A methionine on a helix, beside the exposed edge of a β-strand, is the landmark of this site. The target is the cytotoxic translational repressor of a toxin-antitoxin stability system from Alphaproteobacteria, and the binder is a nanobody. Structures and outcomes here all come from prediction, with no affinity ever measured.

Target sequence: MQPKKAKAIMDAINKFAAAPNAKHNNVAALNNVSGGFRLRIGDWRASFTLDADAGDVDVFEISPRGGAYR

Starting nanobody: QVQLVESGGGSVQAGGSLRLSCAASGYTGDLLSMGWFRQAPGKEREGVAALSTFTGSTYYADSVKGRFTVSLDNAKNTVYLQMNSLKPEDTALYYCAASRRWSNRLLRPEIYDYWGQGTQVTVSA

This is the structural model for those sequences.
Amino acid sequence: MQPKKAKAIMDAINKFAAAPNAKHNNVAALNNVSGGFRLRIGDWRASFTLDADAGDVDVFEISPRGGAYR
Amino acid sequence: QVQLVESGGGSVQAGGSLRLSCAASGYTGDLLSMGWFRQAPGKEREGVAALSTFTGSTYYADSVKGRFTVSLDNAKNTVYLQMNSLKPEDTALYYCAASRRWSNRLLRPEIYDYWGQGTQVTVSA
Repeated sequence: MQPKKAKAIMDAINKFAAAPNAKHNNVAALNNVSGGFRLRIGDWRASFTLDADAGDVDVFEISPRGGAYR
Repeated sequence: QVQLVESGGGSVQAGGSLRLSCAASGYTGDLLSMGWFRQAPGKEREGVAALSTFTGSTYYADSVKGRFTVSLDNAKNTVYLQMNSLKPEDTALYYCAASRRWSNRLLRPEIYDYWGQGTQVTVSA
């Protein structure tokens, strides 16, 4: 069940992917995942890889309760 | 952890329709993608149609656009492939696949972790 928050998460990932070298306070690089990042928006956390040369985005984790509330 | 069971395959005359079903069981809550692939004898497996369980977006191979529709029934954890206007070249073994990942290239088989056994579709001229 992926409610209306899916659009917000994808928009945030696309915003990061369009300018990965800009300042993104809601994004952190993942140390052990090459090209990997973690993004927070609202009560959601998404982990993904970006291959900027190929234009590939692979999302491998979405946590609807990631750290905001347990 | 996830089992996928296809059904609905069979034989049909060209121009006919079939609806394939794929029931997912086991733990399915973190699945982000589901899709249909096919393989004809002597050919490589190719992506047919896929959807994101996360965004609801659908993706189709050019060869099936306008004829095939992929859909998801969340309540039953079941994905469907409605195949209309079938052609002999659609003859293949059809596989359901699922992934805990999403990609902007959802018809690539390498992102899929779980696969069904396949259901045969045969389209006679």

Numbering runs sequentially along each chain rather than following an antibody scheme. The methionine is the target's Met10, touched by the nanobody's Phe54 and Thr55 in CDR2 and Trp102 in CDR3. CDR3 also follows the target strand, which runs from Gly55 to Ile62. Every mutation is in the nanobody, and each mutant is built from and compared with the best design so far.

## Mutant 1: positions 102 and 104

We change tryptophan 102 to tyrosine and asparagine 104 to glutamine. Trp102 packs against target Met10, Val57 and Val59; Asn104 hydrogen-bonds to the backbone of target Gly55 and Val57. The pair is expected to hurt, so the starting design stays. No reliable pose emerges. A smaller ring may cover less surface, or a longer amide may overshoot its partners.

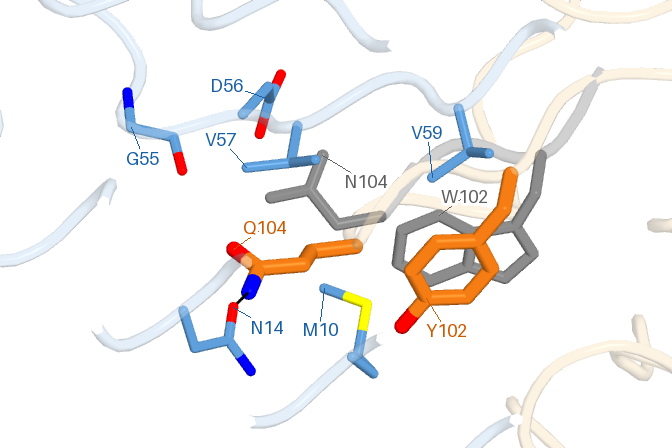
Tryptophan 102 to tyrosine and asparagine 104 to glutamine near target Met10, Gly55, Val57 and Val59, with old side chains gray, new ones orange and target residues blue. Throughout, dashed lines are the polar contacts of just the one model drawn; a bond that most other predictions lack is treated as absent in the text.

## Mutant 2: positions 101 and 104

Next come arginine 101 to leucine and asparagine 104 to tyrosine. Arg101 rests on target Phe60, and Asn104 bonds to the strand's backbone. This mutant is predicted to destabilize the complex and is dropped. Its placement is uncertain, perhaps because a bulky phenol cannot reproduce a small amide's hydrogen bonds.

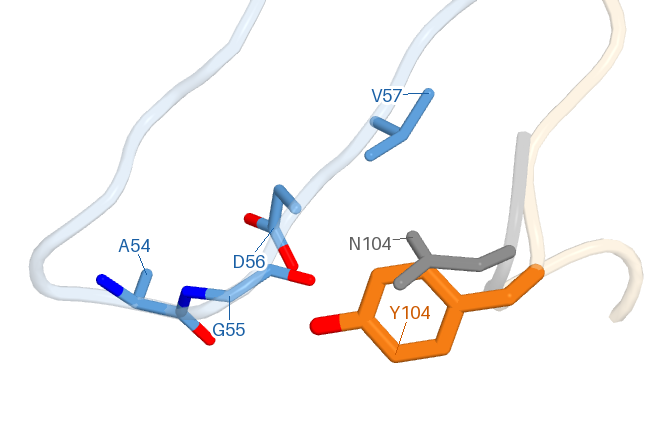
Asparagine 104 to tyrosine, overlaid on the earlier pose beside target Gly55, Asp56 and Val57.

## Mutant 3: positions 54 and 101

This mutant takes phenylalanine 54 to tryptophan and arginine 101 to isoleucine. Phe54 lies against target Ile9, Met10 and Ile62, and Arg101 against Phe60. These mutations are expected to help, and both carry forward. Trp54 additionally reaches target Met1 and Ala6, while Ile101 packs against Asp58. The larger ring may bury more nonpolar surface, but either mutation could supply the gain.

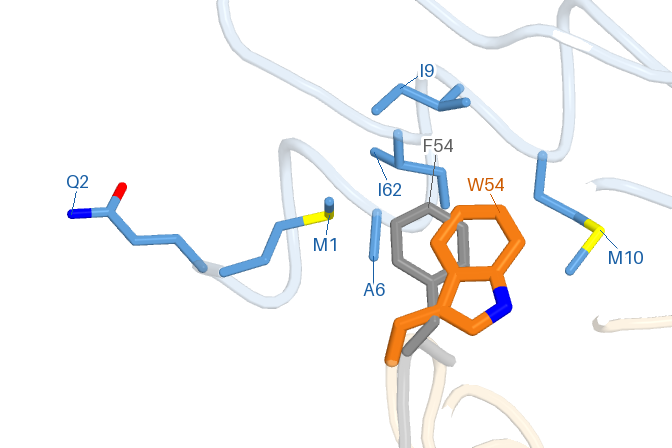
Phenylalanine 54 to tryptophan among target Met1, Ala6, Ile9, Met10 and Ile62.

## Mutant 4: positions 101 and 105

Now we try isoleucine 101 to leucine and arginine 105 to glutamate. Ile101 touches target Asp58, and Arg105 forms a salt bridge with target Asp56. Strong destabilization is predicted, so neither is kept. The model finds no dependable pose. Repulsion is a plausible cause, since glutamate would bring negative charge to an acidic stretch.

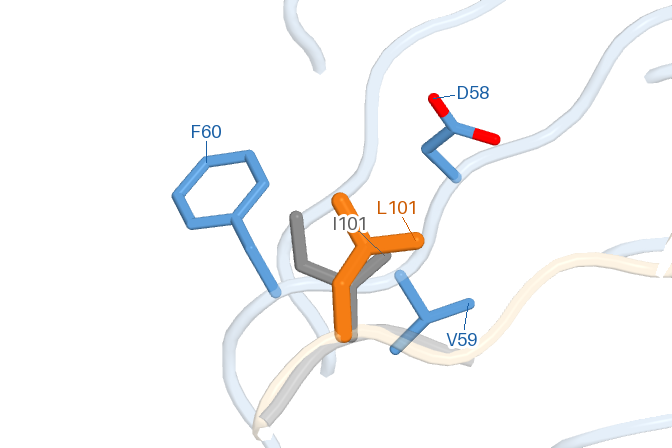
Isoleucine 101 to leucine, overlaid on the earlier pose near target Asp58, Val59 and Phe60.

## Mutant 5: positions 30 and 55

The mutations are aspartate 30 to serine, in CDR1, and threonine 55 to serine. Asp30 has no consistent target contact; Thr55 leans on target Met10. Together they are predicted to stabilize the complex, and both are retained. Ser30 also lacks a steady partner, Ser55 only grazes target Ala6 and Met10, and the nanobody's Arg108 loses its salt bridge to Asp56. These contacts do not explain the gain.

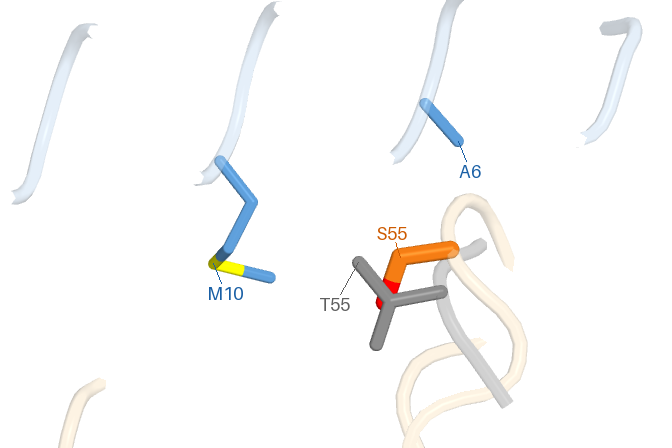
Threonine 55 to serine beside target Ala6 and Met10.

## Mutant 6: positions 102 and 103

Consider tryptophan 102 to arginine with serine 103 to asparagine. Trp102 covers target Met10 and Val59, and Ser103 sits against target Asp58. We expect this to hurt badly and set it aside. With no trustworthy pose, we can only infer that a charged side chain poorly suits the nonpolar patch under Trp102.

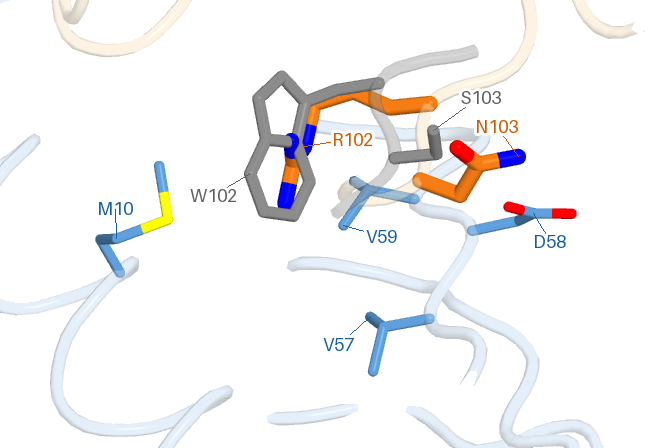
Tryptophan 102 to arginine and serine 103 to asparagine, overlaid on the earlier pose near target Met10, Asp58 and Val59.

## Mutant 7: positions 57 and 103

Here we change serine 57 to aspartate and serine 103 to alanine. Ser57 brushes target Met10, while Ser103 contacts target Asp58. The combination is expected to help and becomes the best design so far. The nanobody's Asp57 still just brushes Met10, Ala103 lightly touches target Val57 and Asp58, and Arg105 gains a hydrogen bond to the Val57 backbone. Removing the hydroxyl at 103 may make room for that bond.

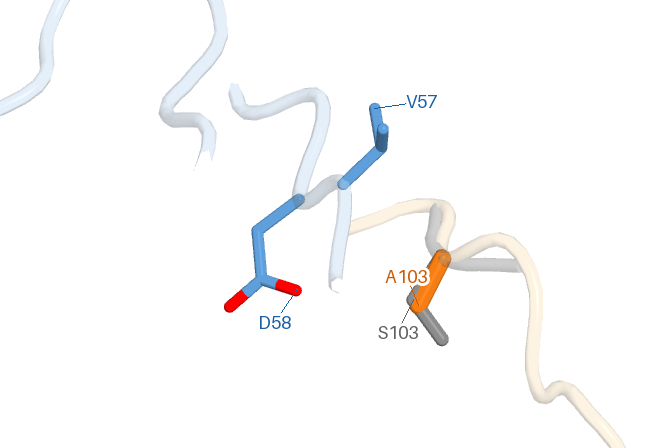
Serine 103 to alanine beside target Val57 and Asp58.

## Mutant 8: positions 57 and 59

In CDR2 we take aspartate 57 to isoleucine and tyrosine 59 to tryptophan. Both old residues only skim target Met10. The prediction is a much less stable complex, and the pair is discarded. Ile57 packs against Met10, while Trp59 has no lasting contact. The contacts leave the loss unexplained, but added nonpolar packing evidently guarantees nothing.

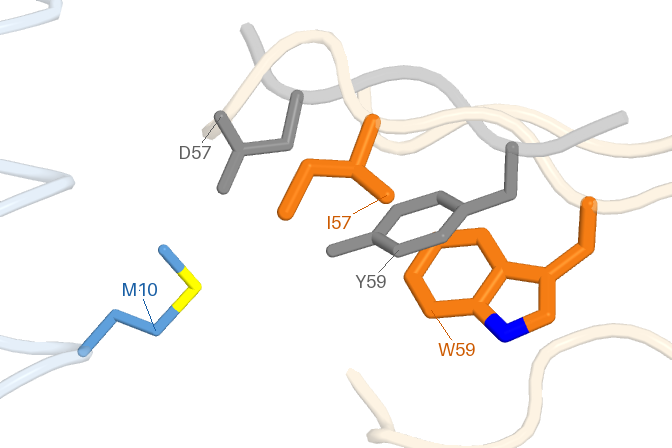
Aspartate 57 to isoleucine and tyrosine 59 to tryptophan near target Met10.

## Mutant 9: positions 32 and 105

This mutant combines leucine 32 to phenylalanine with arginine 105 to phenylalanine. Leu32 now packs against target Val59 and Phe60; Arg105 forms salt bridges with target Asp56 and Asp58. It is expected to hurt greatly and goes no further. The pose is unresolved. Phenylalanine cannot pair with aspartates, and a ring at 32 may crowd the strand.

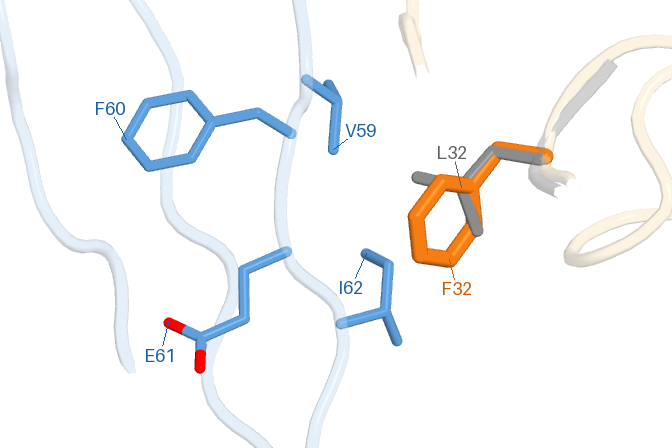
Leucine 32 to phenylalanine, overlaid on the earlier pose near target Val59, Phe60 and Ile62.

## Mutant 10: positions 100 and 101

We turn to arginine 100 to tyrosine and isoleucine 101 to valine. Arg100 grazes target Val59 and Phe60, and Ile101 now packs against Asp58 and Phe60. These are predicted to destabilize the complex severely and are left behind. The nanobody docks differently, with Tyr100 on target Pro64 and Val101 on Glu61 and Ser63. That shift probably disturbs CDR3's fit along the strand.

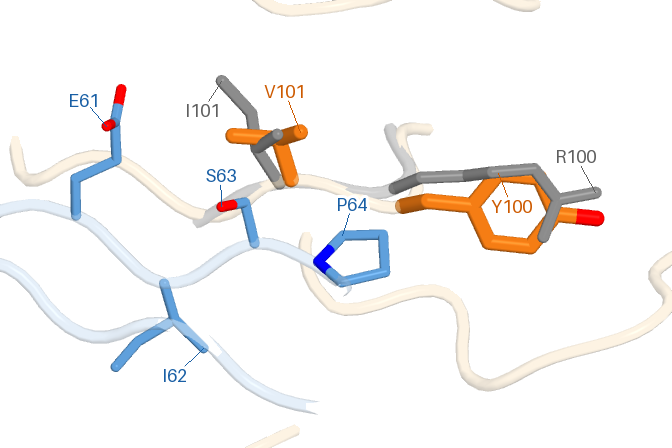
Arginine 100 to tyrosine and isoleucine 101 to valine near target Glu61, Ser63 and Pro64, with the old binder overlaid on the new pose.

## Mutant 11: positions 102 and 104

Next are tryptophan 102 to serine and asparagine 104 to threonine. Trp102 pairs backbone to backbone with target Val59, as Asn104 does with target Val57. A large loss of stability is predicted, so neither stays. No convincing pose remains. Backbone groups survive such mutations, which suggests that the side chains help hold the loop in place.

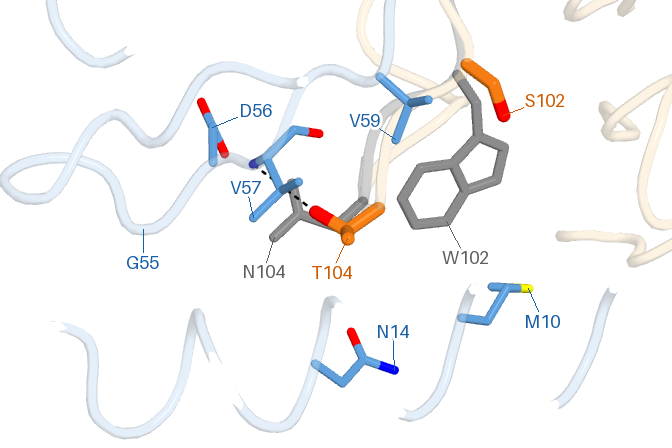
Tryptophan 102 to serine and asparagine 104 to threonine near target Met10, Gly55, Val57 and Val59.

## Mutant 12: positions 102 and 103

We pair tryptophan 102 to phenylalanine with alanine 103 to serine. Trp102 lies on target Met10 and Val59; Ala103 skims target Val57 and Asp58. The pair is expected to hurt considerably and is not adopted. Phe102 keeps the same partners. Ser103 hydrogen-bonds to Asp58 and the Val57 backbone, while Arg105 loses its bond to Val57. Serine may compete with arginine, consistent with mutant 7, though the smaller ring could also matter.

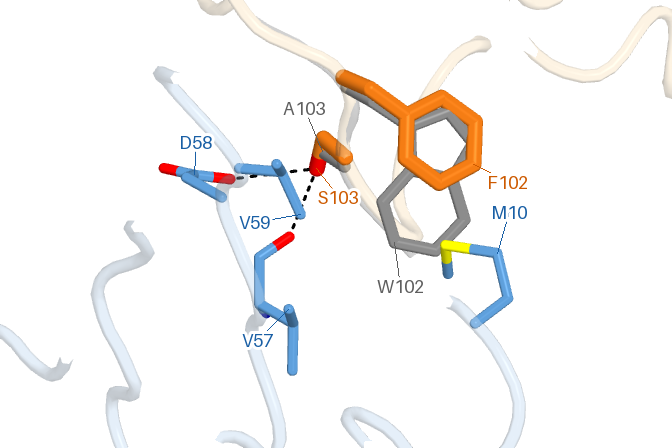
Tryptophan 102 to phenylalanine and alanine 103 to serine beside target Met10, Val57, Asp58 and Val59.

## Mutant 13: positions 101 and 102

Take isoleucine 101 to proline and tryptophan 102 to lysine. Ile101 contacts target Asp58 and Phe60, and Trp102 contacts Met10 and Val59. The complex is predicted to be far less stable, and we keep neither. The nanobody cannot be placed reliably. Proline may distort the loop, and lysine brings charge to a nonpolar patch.

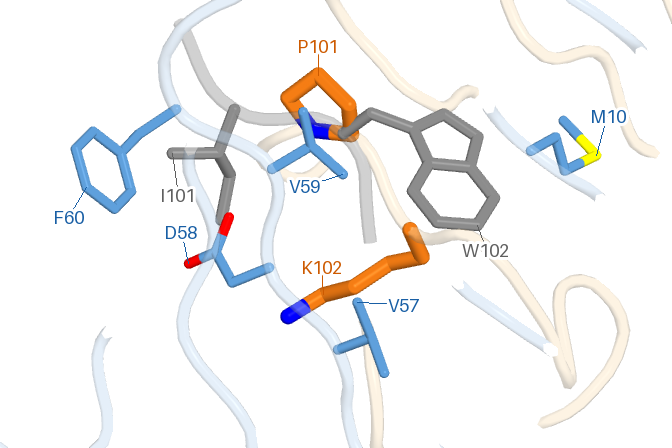
Isoleucine 101 to proline and tryptophan 102 to lysine near target Met10, Asp58, Val59 and Phe60.

## Mutant 14: positions 55 and 102

Here the mutations are serine 55 to alanine and tryptophan 102 to tyrosine. Ser55 brushes target Ala6 and Met10; Trp102 packs against Met10 and Val59. This is expected to hurt, leaving the best design so far unchanged. Ala55 packs against Met10, and Tyr102 retains tryptophan's partners and backbone bond. Tyrosine can therefore fit, although it may fill the space less well.

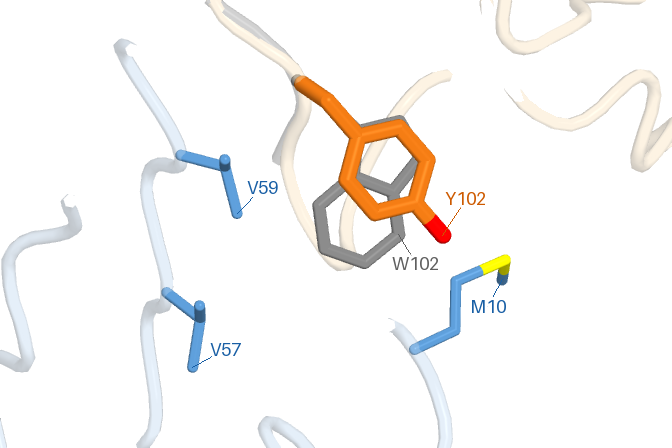
Tryptophan 102 to tyrosine beside target Met10, Val57 and Val59.

## Mutant 15: positions 55 and 101

We change serine 55 to arginine and isoleucine 101 to arginine. Ser55 skims the target helix, while Ile101 rests on target Asp58 and Phe60. Both are dropped, as they are predicted to destabilize the complex sharply. No clear pose results. The starting design accommodates Arg101, so crowding by Arg55 seems the likelier cause.

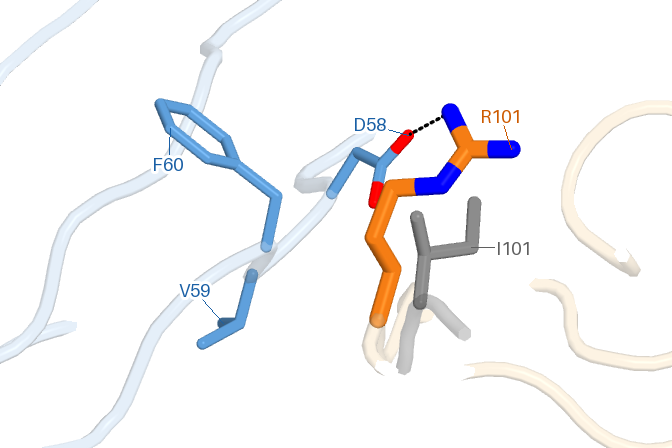
Isoleucine 101 to arginine near target Asp58, Val59 and Phe60.

## Mutant 16: positions 32 and 104

Now consider leucine 32 to tyrosine and asparagine 104 to serine. Leu32 touches target Val59 and Phe60, and Asn104 bonds to target Gly55 and Val57. This mutant is expected to hurt a great deal and is rejected. Its docking is uncertain. Serine may be too short for asparagine's bonds, and tyrosine too bulky at 32.

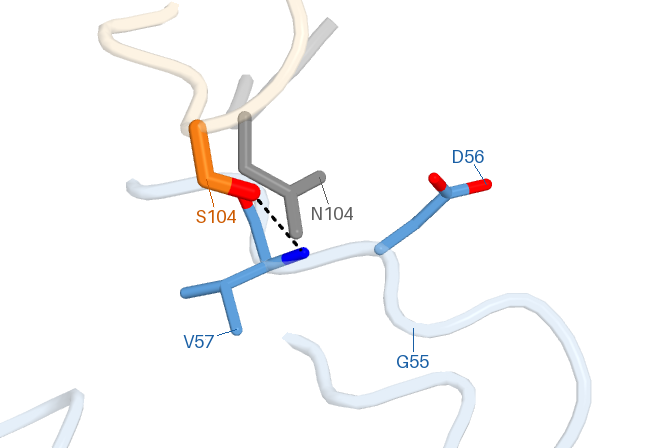
Asparagine 104 to serine beside target Gly55, Asp56 and Val57.

## Mutant 17: positions 104 and 105

This mutant takes asparagine 104 to glycine and arginine 105 to serine. Asn104 bonds to the target backbone, and Arg105 pairs with target Asp56 and Asp58. Heavy destabilization is predicted, so the old residues remain. The model settles on no pose, probably because losing both amide and charge leaves this end of the strand unanchored.

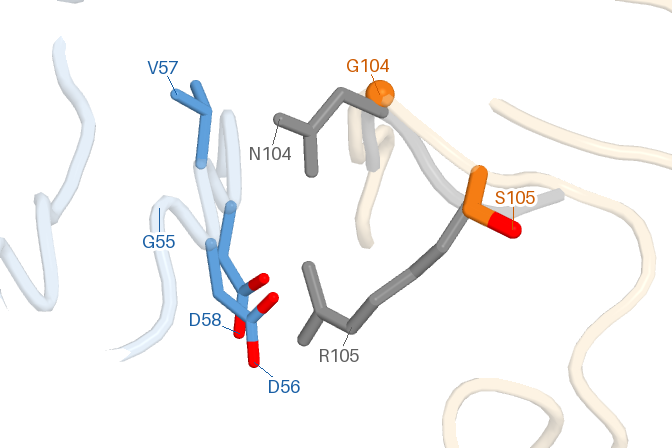
Asparagine 104 to glycine and arginine 105 to serine, overlaid on the earlier pose along target Gly55 to Asp58.

## Mutant 18: positions 54 and 102

We try tryptophan 54 to phenylalanine and tryptophan 102 to glutamine. Trp54 spans target Met1, Ala6, Ile9, Met10 and Ile62; Trp102 covers Met10 and Val59. We expect these to hurt substantially and retain neither. Both replacements keep their partners, although the nanobody's Leu32 loses target Val59. Phenylalanine evidently can reach as far as Trp54, so the loss may reflect less buried nonpolar surface at either position.

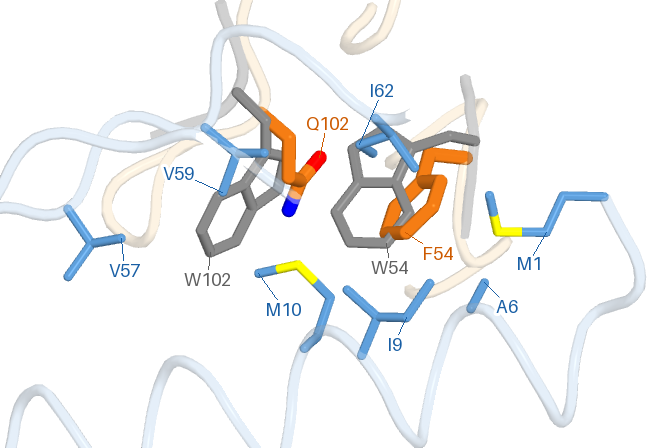
Tryptophan 54 to phenylalanine and tryptophan 102 to glutamine around target Ala6, Ile9, Met10, Val59 and Ile62.

## Mutant 19: positions 100 and 105

The mutations are arginine 100 to leucine and arginine 105 to lysine. Arg100 lightly touches target Val59 and Phe60; Arg105 engages Asp56, Asp58 and the Val57 backbone. They are predicted to destabilize the complex strongly and are not kept. No credible pose appears. Lysine preserves the charge but may miss the bonds made by arginine's broad guanidinium group; Leu100 could also contribute.

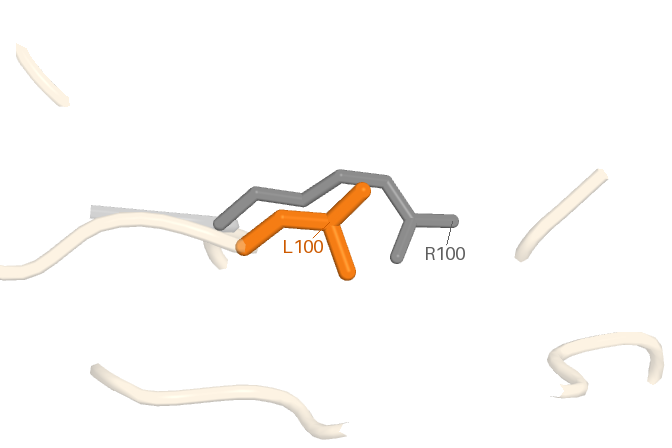
Arginine 100 to leucine, overlaid on the earlier pose, with no target residue close enough to draw.

## What the target wants

The best design overall is mutant 7, carrying Ser30, Trp54, Ser55, Asp57, Ile101 and Ala103. It is predicted to form a far more stable complex than the start, with a confidently modelled interface.

Final nanobody: QVQLVESGGGSVQAGGSLRLSCAASGYTGSLLSMGWFRQAPGKEREGVAALSTWSGDTYYADSVKGRFTVSLDNAKNTVYLQMNSLKPEDTALYYCAASRIWANRLLRPEIYDYWGQGTQVTVSA

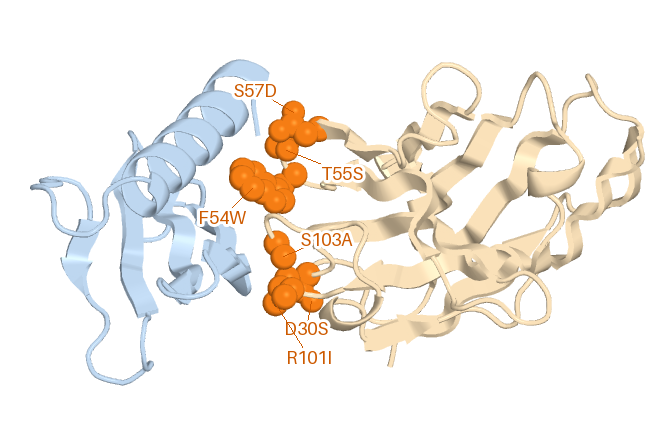
The final complex, with the target pale blue, the binder pale orange and side chains that differ from the start as orange spheres.

Because the mutations come in pairs, individual preferences remain inferences. The predictions favor large aromatic side chains around target Met10: the nanobody's Trp54 against the helix and Ile62, and Trp102 against Val59. Beside target Phe60 they favor aliphatic residues, Leu32 and Ile101. Along the strand they favor backbone pairing through 102 and 104, a small alanine at 103, Asn104's short amide, and Arg105 facing target Asp56 and Asp58.

They disfavor aromatic rings at 32, a long charged residue at 55, and every tested mutant that replaces Arg100, Trp102, Asn104 or Arg105, even conservatively.